The target is the sulfurtransferase complex subunit TusC from Cellvibrionaceae.

Target sequence: MNPKKIMVINTHAPYGKATARESLDAVLAASAYDQDLSLLFLGDAVFQLLQQQDTAALEAKSLSTALPVLPLYDVTAIYAQQSALDARGLTRADLVLDVECLENHQITALMDSQDILLSF

Starting nanobody, numbered sequentially along the chain: QVQLAESGGGLVQAGGSLRLSCAASGRLFNFHLLGWFRQAPGKERDFVAGISRQQGMTYYADSVKGRFTITRDNYKNTLYLQMDSLKPEDTAVYYCKGTTWSSARKRYYSVWGQGTLVTVSS

A model of the two together, with the target as the first chain:
């Protein structure tokens, strides 16, 4: 059986909605099936990757402590939109994880190569 | 090239305690994340506990919270799992796993140990 190429795409900030948590749960569930899994943060979702202060909203704090363990679950291909980071004044040093930052044309090519896209 | 070696498994009565060790050979500083997984007969490998190199942040599966403690000895670069209040359902082969980021490949890489058997009897 050939592994499917599955990309989970996050598009929302970590605040006020369960969407970011739903995406994390999907990633963890999918990681158990030996599929070619990747994770992409677009637009406001790049805020999910920030280290949260002790006074941050509980949902945002919970995400920033859970995301760094994804590599232990074999989630090894993690991407962020470079233009989203730039537009928000963020750099790689601000992130809780090492990720590959992609330009928009690289994101388009990467998405085109996937068998399944799951957008949150 | 980096190898992980688990030790400390064995037979223990329910309610007892056991301490597992995981020693890394070769490249002492390569692991950004370390963790323990377990596999009971006929089941998938399940996450047990993890620890980050940065600030020693720890993570636990719900089934072991309050009973298991993961620690890292930075001097020896050795990972430990203290298992207290053991139950028969904790019976499994326990595996150490290490992960590291490759800046050249821009992705995480991981390696498993060989496993150590823990049997918890009634």
């Amino acid at each position: 059986m050939n592994p499917k190429k599955i990309m989970v795409i996050n598009t929302h900030a970590p605040y006020g909605k369960a969407t970011a948590r739903e995406s994390l749960d999907a990633v963890l569930a999918a990681s158990a099936y030996d599929q070619d899994l990747s994770l992409l943060f677009l637009g406001d979702a790049v805020f999910q990757l920030l280290q949260q202060q002790d006074t941050a909203a509980l949902e945002a704090k919970s995400l920033s402590t859970a995301l760094p363990v994804l590599p232990l679950y074999d989630v090894t291909a993690i991407y962020a939109q470079q233009s989203a980071l730039d537009a928000r004044g963020l750099t790689r040093a601000d992130l809780v994880l090492d990720v590959e930052c992609l330009e928009n044309h690289q994101i388009t090519a990467l998405m085109d190569s996937q068998d399944i896209l799951l957008s949150f | 090239q980096v190898q992980l070696a688990e030790s400390g498994g064995g037979l223990v009565q329910a309610g007892g305690s056991l301490r597992l060790s995981c020693a890394a050979s070769g490249r002492l500083f390569n692991f950004h994340l370390l963790g323990w997984f377990r596999q009971a007969p006929g089941k998938e490998r399940d996450f047990v506990a993890g620890i980050s190199r940065q600030q020693g942040m720890t993570y636990y599966a719900d089934s072991v919270k309050g009973r298991f403690t993961i620690t890292r000895d930075n001097y020896k670069n050795t990972l430990y799992l203290q298992m207290d209040s053991l139950k028969p359902e904790d019976t499994a082969v326990y595996y150490c796993k290490g992960t590291t980021w490759s800046s050249a490949r821009k992705r995480y890489y991981s390696v498993w140990g060989q496993g150590t058997l823990v049997t918890v009897s009634s």

All structures here are computed, and every verdict on binding is a prediction drawn from their interfaces rather than a measurement.

Should the binder change S110Y be adopted, the target is predicted to be held more weakly. This CDR3 serine only grazes the target's D74, yet tyrosine leaves the complex without a reliable model. There may be too little room for a ring here, and the starting design remains the parent sequence.

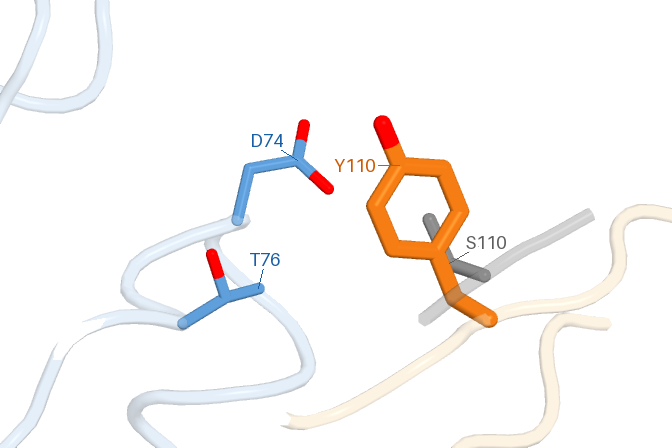
S110Y near the target's D74 and T76, with the old side chain gray, the new one orange and target residues blue. In every panel, a dashed line is a polar contact in that particular model; only those that persist from model to model count as bonds in the text.

When F31L and T99V are applied together, predicted binding strengthens. Binder position 31, in CDR1, makes no lasting contact before or after. In CDR3, valine rests on the target's helical P71 and L72, as threonine does. Trading a hydroxyl for a methyl plausibly suits this nonpolar patch, although the pairing prevents crediting either change alone. Both enter the parent sequence.

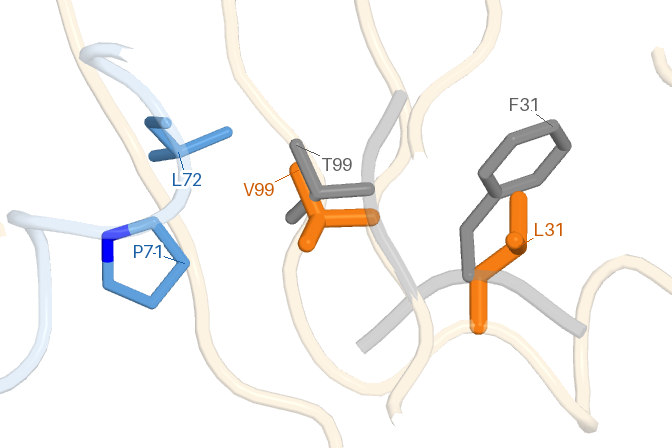
T99V and F31L, shown with the target's P71 and L72.

For the H32V variant, the interface is modelled to bind better. Histidine and valine alike merely brush the target's D98, so the benefit is probably indirect. Elsewhere, the binder's L33 now meets the target's P68, while the binder's M57 and Y59 respectively pack against the target's T65 and hydrogen-bond to its backbone. H32V is carried forward.

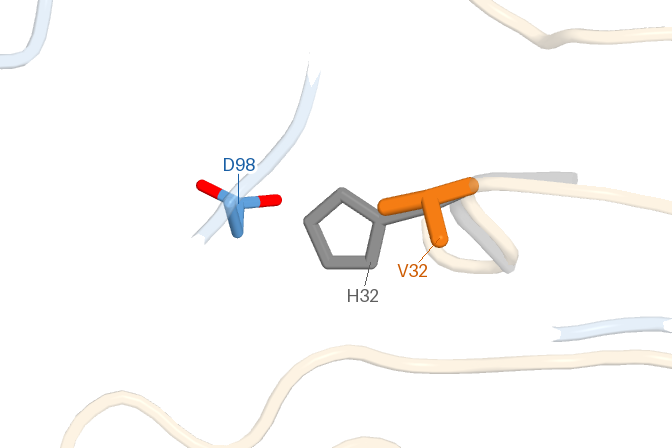
H32V beside the target's D98.

Should V99F be adopted, the expected hold on the target is far weaker. The binder's valine fits against the target's P71 and L72, whereas phenylalanine yields no trustworthy arrangement of the chains. Both are nonpolar, which suggests that size and shape are the obstacle. Valine stays.

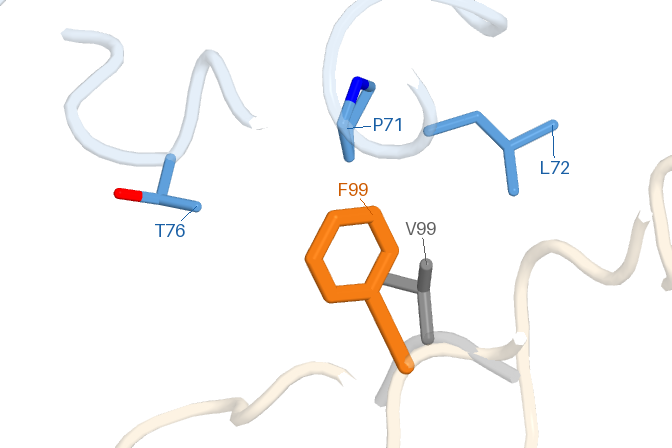
V99F laid onto the earlier design's pose, with the target's P71, L72 and T76.

When Q55L, Y59F and W101K are applied, predicted binding weakens sharply. In CDR2, L55 settles against the target's Q51 and V96, and F59 adds contact with the target's P68 but cannot keep the hydrogen bond to T65. In CDR3, tryptophan's packing on the target's D98 and V99 gives way to lysine's hydrogen bonds to their backbone and salt bridges with D98 and E100, close to the target's likewise positive R92. The new polar contacts may not repay the lost ring, but the three effects cannot be separated. None is kept.

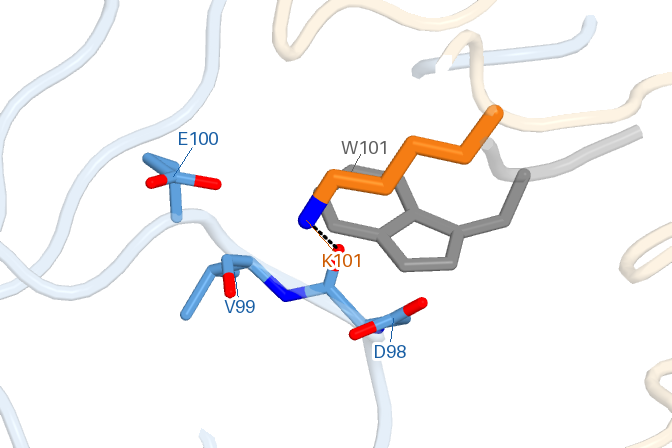
W101K with the target's D98, V99 and E100.

For the variant with V99L, W101H and Y108Q, the computed interface binds far worse, and no dependable pose emerges. In the parent sequence, Y108 lies against the target's P71, T76 and D98 and hydrogen-bonds to the backbone of the last two. With the binder's V99 and W101 also replaced, much of the CDR3 packing is disturbed at once, so no single change can be blamed. All are dropped.

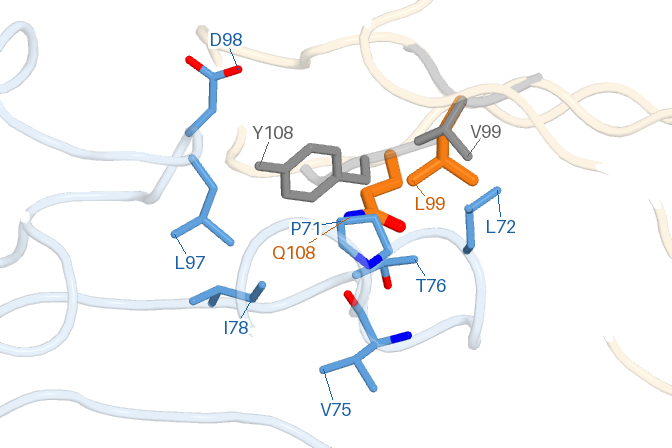
Y108Q and V99L laid onto the earlier design's pose, near the target's P71, L72, T76 and D98.

Should Y59M and Y108T be adopted, the target is predicted to be held far more weakly. The binder gives up one ring on the target's T65 and V69 and another on its P71, T76 and D98, and its placement becomes uncertain. Either loss could be responsible, and both tyrosines stay.

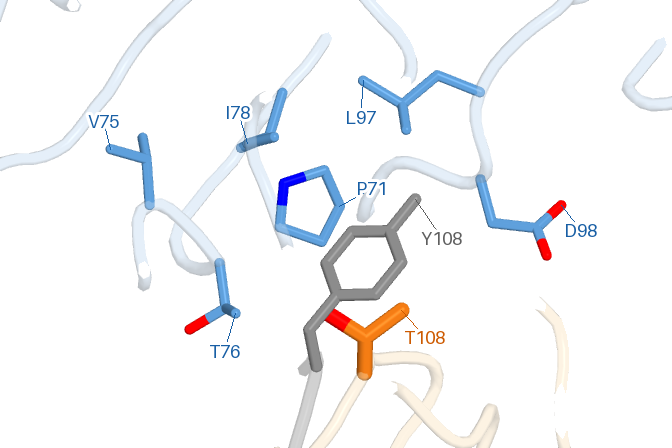
Y108T near the target's P71, T76 and D98.

When N30G is applied, predicted binding is essentially unchanged. Neither asparagine nor glycine at this CDR1 position makes steady contact with the target, so there is little to lose or gain. The parent sequence keeps N30.

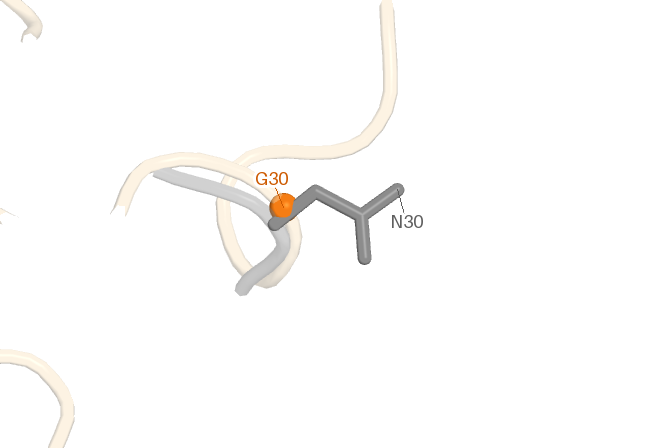
N30G, with no target residue close enough to be drawn.

For the variant with V32T, Y59I and V99G, the modelled interface binds far worse. Glycine removes the side chain lying on the target's P71 and L72, isoleucine replaces the ring on its T65 and V69, and threonine adds polarity near its D98. Lost packing is a plausible cause, but with no credible pose the explanation stays open. The set is discarded.

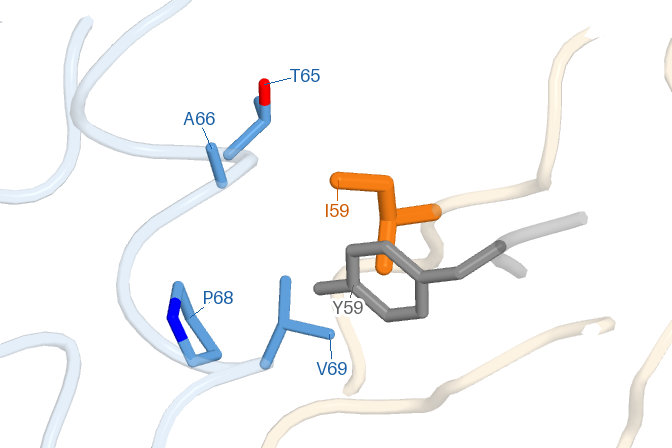
Y59I with the target's T65, A66, P68 and V69.

Should Y108V be adopted, the expected grip on the target is far weaker. This change alone leaves the binder without a well-defined placement. Valine could in principle make the same backbone hydrogen bonds, so the tyrosine side chain, spanning the target's P71, T76 and D98, appears essential. It is retained.

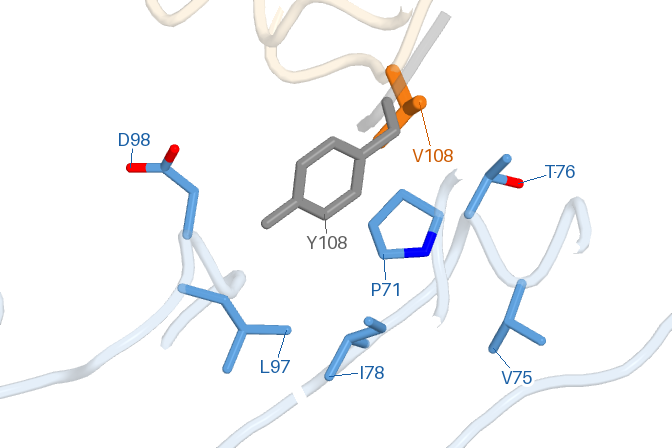
Y108V laid onto the earlier design's pose, near the target's P71, T76 and D98.

When Y109T is applied, computed binding stays about the same. Although next to the binder's Y108, this position has no consistent target contact with either residue. Neighbors in a loop can matter very differently. The parent sequence is unchanged.

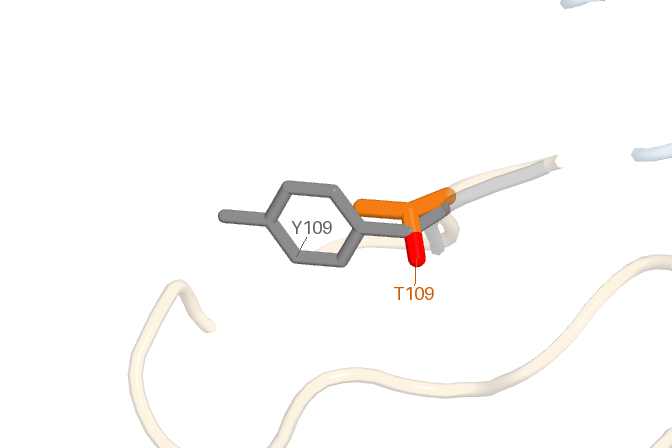
Y109T, with no target residue within drawing range.

For the W101R variant, the interface is predicted to bind far worse. Arginine packs on the target's D98 and forms a salt bridge with it, but loses tryptophan's contact with the target's V99 and brings positive charge near the target's R92. The contacts that arrived with H32V also vanish. As with lysine, a salt bridge seems a poor substitute for the broad ring, and W101 stays.

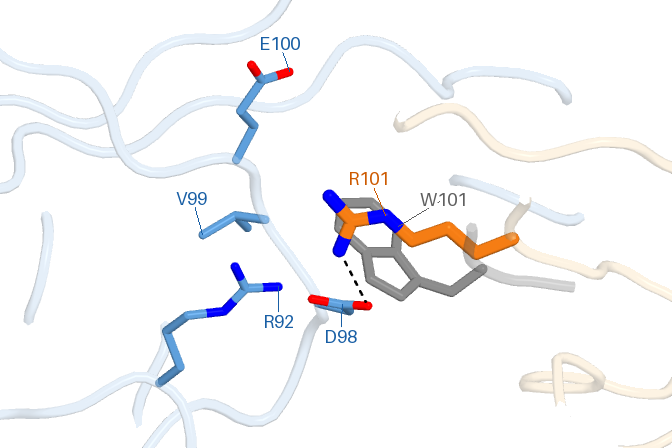
W101R among the target's R92, D98, V99 and E100.

Should L34I and G50S be adopted, the predicted hold on the target is weaker. Binder position 34 loses its faint touch on the target's L72, while S50 skims the target's V69 and L72. The binder's S110 gains a hydrogen bond to the target's D74, but its L33 and M57 leave the target's P68 and T65. The pair may shift how the binder sits on the helix, and neither is kept.

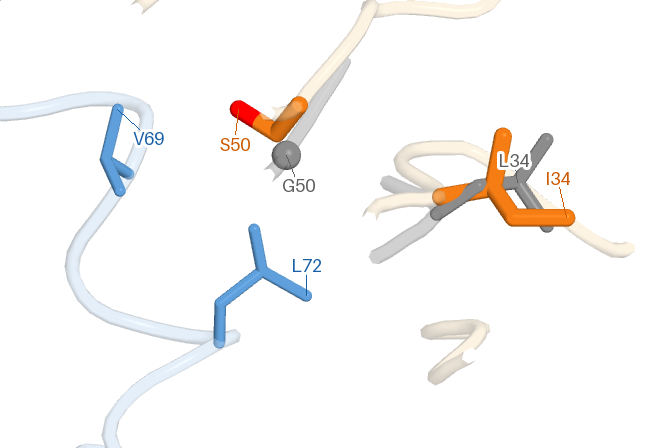
G50S and L34I with the target's V69 and L72.

When G35A, Q54M and K97Y are applied, modelled binding weakens greatly. The binder docks differently, with A35, M54 and Y97 on the target's Y15, R88 and A57 respectively. In the parent sequence, K97 forms a salt bridge with the target's D74 and a hydrogen bond to the backbone of its L72. Losing that anchor could explain the move, although K97Y is not tested alone. The variant is set aside.

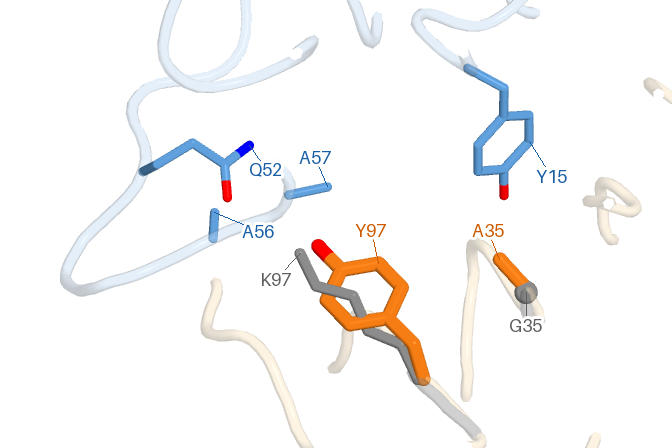
K97Y and G35A, with the old binder laid onto the new pose, near the target's Y15, Q52, A56 and A57.

For the Y59F variant, the computed interface binds about as well as before. Phenylalanine keeps the packing on the target's T65 and V69 and adds P68, while the hydrogen bond to T65 disappears, as does one from the binder's R107 to the target's T76. The hydroxyl thus looks dispensable, which points to Q55L or W101K in the earlier triple variant. The parent sequence keeps tyrosine.

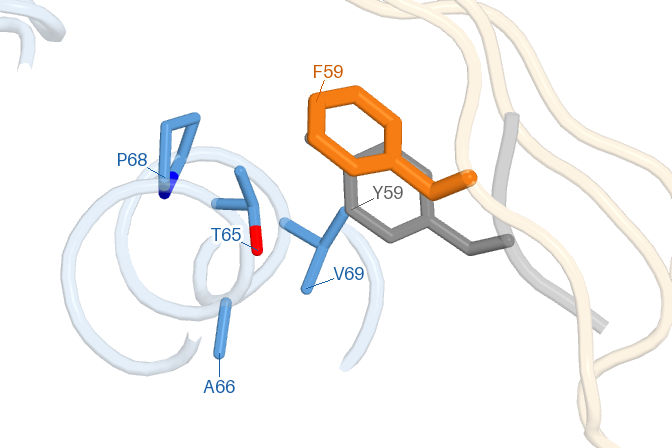
Y59F against the target's T65, A66, P68 and V69.

Should W101Y be adopted, the target is expected to be held far more weakly. Tyrosine loses the packing on the target's D98 and V99 and only grazes its E100, and the binder's Y108 also stops packing on D98. New salt bridges from the binder's K106 and R107 to the target's E100 and D36 do not compensate. Since this change adds no charge, tryptophan's size and shape seem to be what counts. It remains.

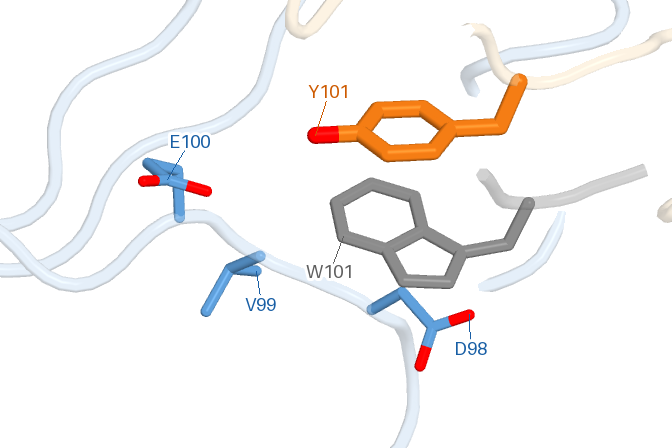
W101Y with the target's D98, V99 and E100.

When Y108H is applied, predicted binding weakens sharply. Histidine still lies against the target's P71, T76 and D98, but the hydrogen bonds to the backbone of T76 and D98 are gone, along with the contacts gained with H32V. The full tyrosine side chain may be needed to position the loop for those bonds. Y108 stays.

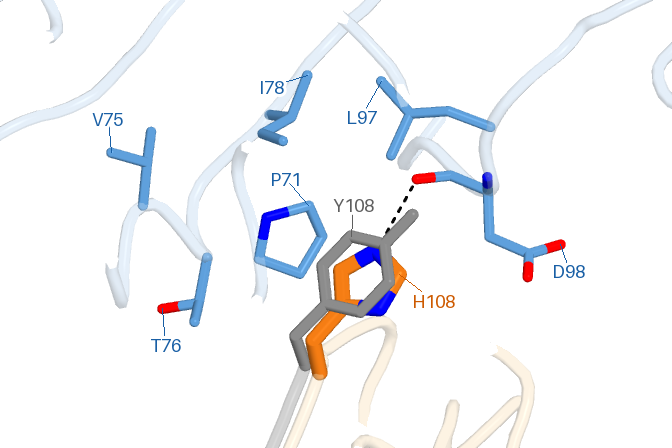
Y108H near the target's P71, T76 and D98.

For the variant with L28T, A104V and R105T, the interface is predicted to bind better. None of these CDR1 and CDR3 positions has steady target contact before or after. The binder's Y59 gains packing on the target's P68, while the target's T65 loses the hydrogen bond from Y59 and its contact with the binder's M57. These shifts do not clearly explain the gain. All three changes are kept.

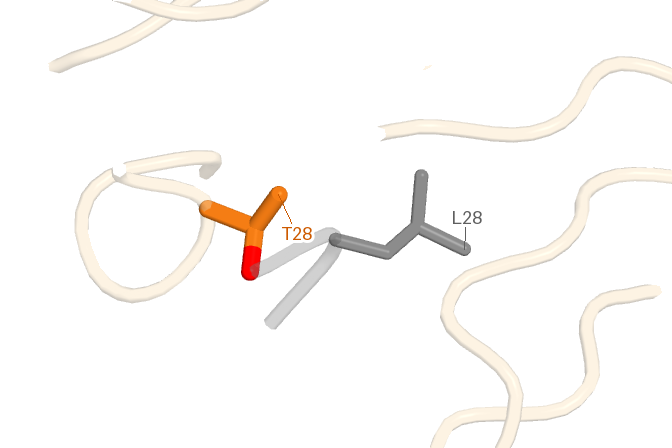
L28T, with the old binder laid onto the new pose and no target residue close enough to be drawn.

This last variant is the best overall, combining L28T, F31L, H32V, T99V, A104V and R105T. Its interface is confidently modelled, and its predicted binding is far better than that of the starting design.

Final sequence: QVQLAESGGGLVQAGGSLRLSCAASGRTFNLVLLGWFRQAPGKERDFVAGISRQQGMTYYADSVKGRFTITRDNYKNTLYLQMDSLKPEDTAVYYCKGVTWSSVTKRYYSVWGQGTLVTVSS

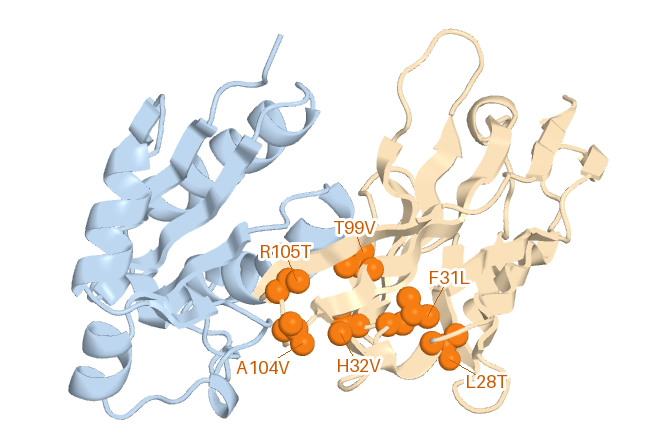
The final complex, with the target pale blue, the binder pale orange and side chains that differ from the start as orange spheres.

The predictions favor a binder that covers the target's helical P71, L72 and Y73 with nonpolar side chains, here L33, F37, F47 and a compact valine at 99. Binder position 59 appears to suit tyrosine or phenylalanine against the target's T65, P68 and V69. The clearest preferences are for tryptophan at 101, on the target's D98 and V99, and tyrosine at 108, spanning the target's P71, T76 and D98 with its hydrogen bonds to the target backbone intact.

Polar contacts complete the final model: the binder's K97 and S110 engage the target's D74, and its R107 reaches the target's Y79 and E100. The predictions disfavor bulky rings at binder positions 99 and 110, smaller rings at 101 and 108, and trading the packing of W101 for a positive charge near the target's R92. They favor preserving these anchors while varying nearby loop positions that make little direct contact, as valine at 32 illustrates.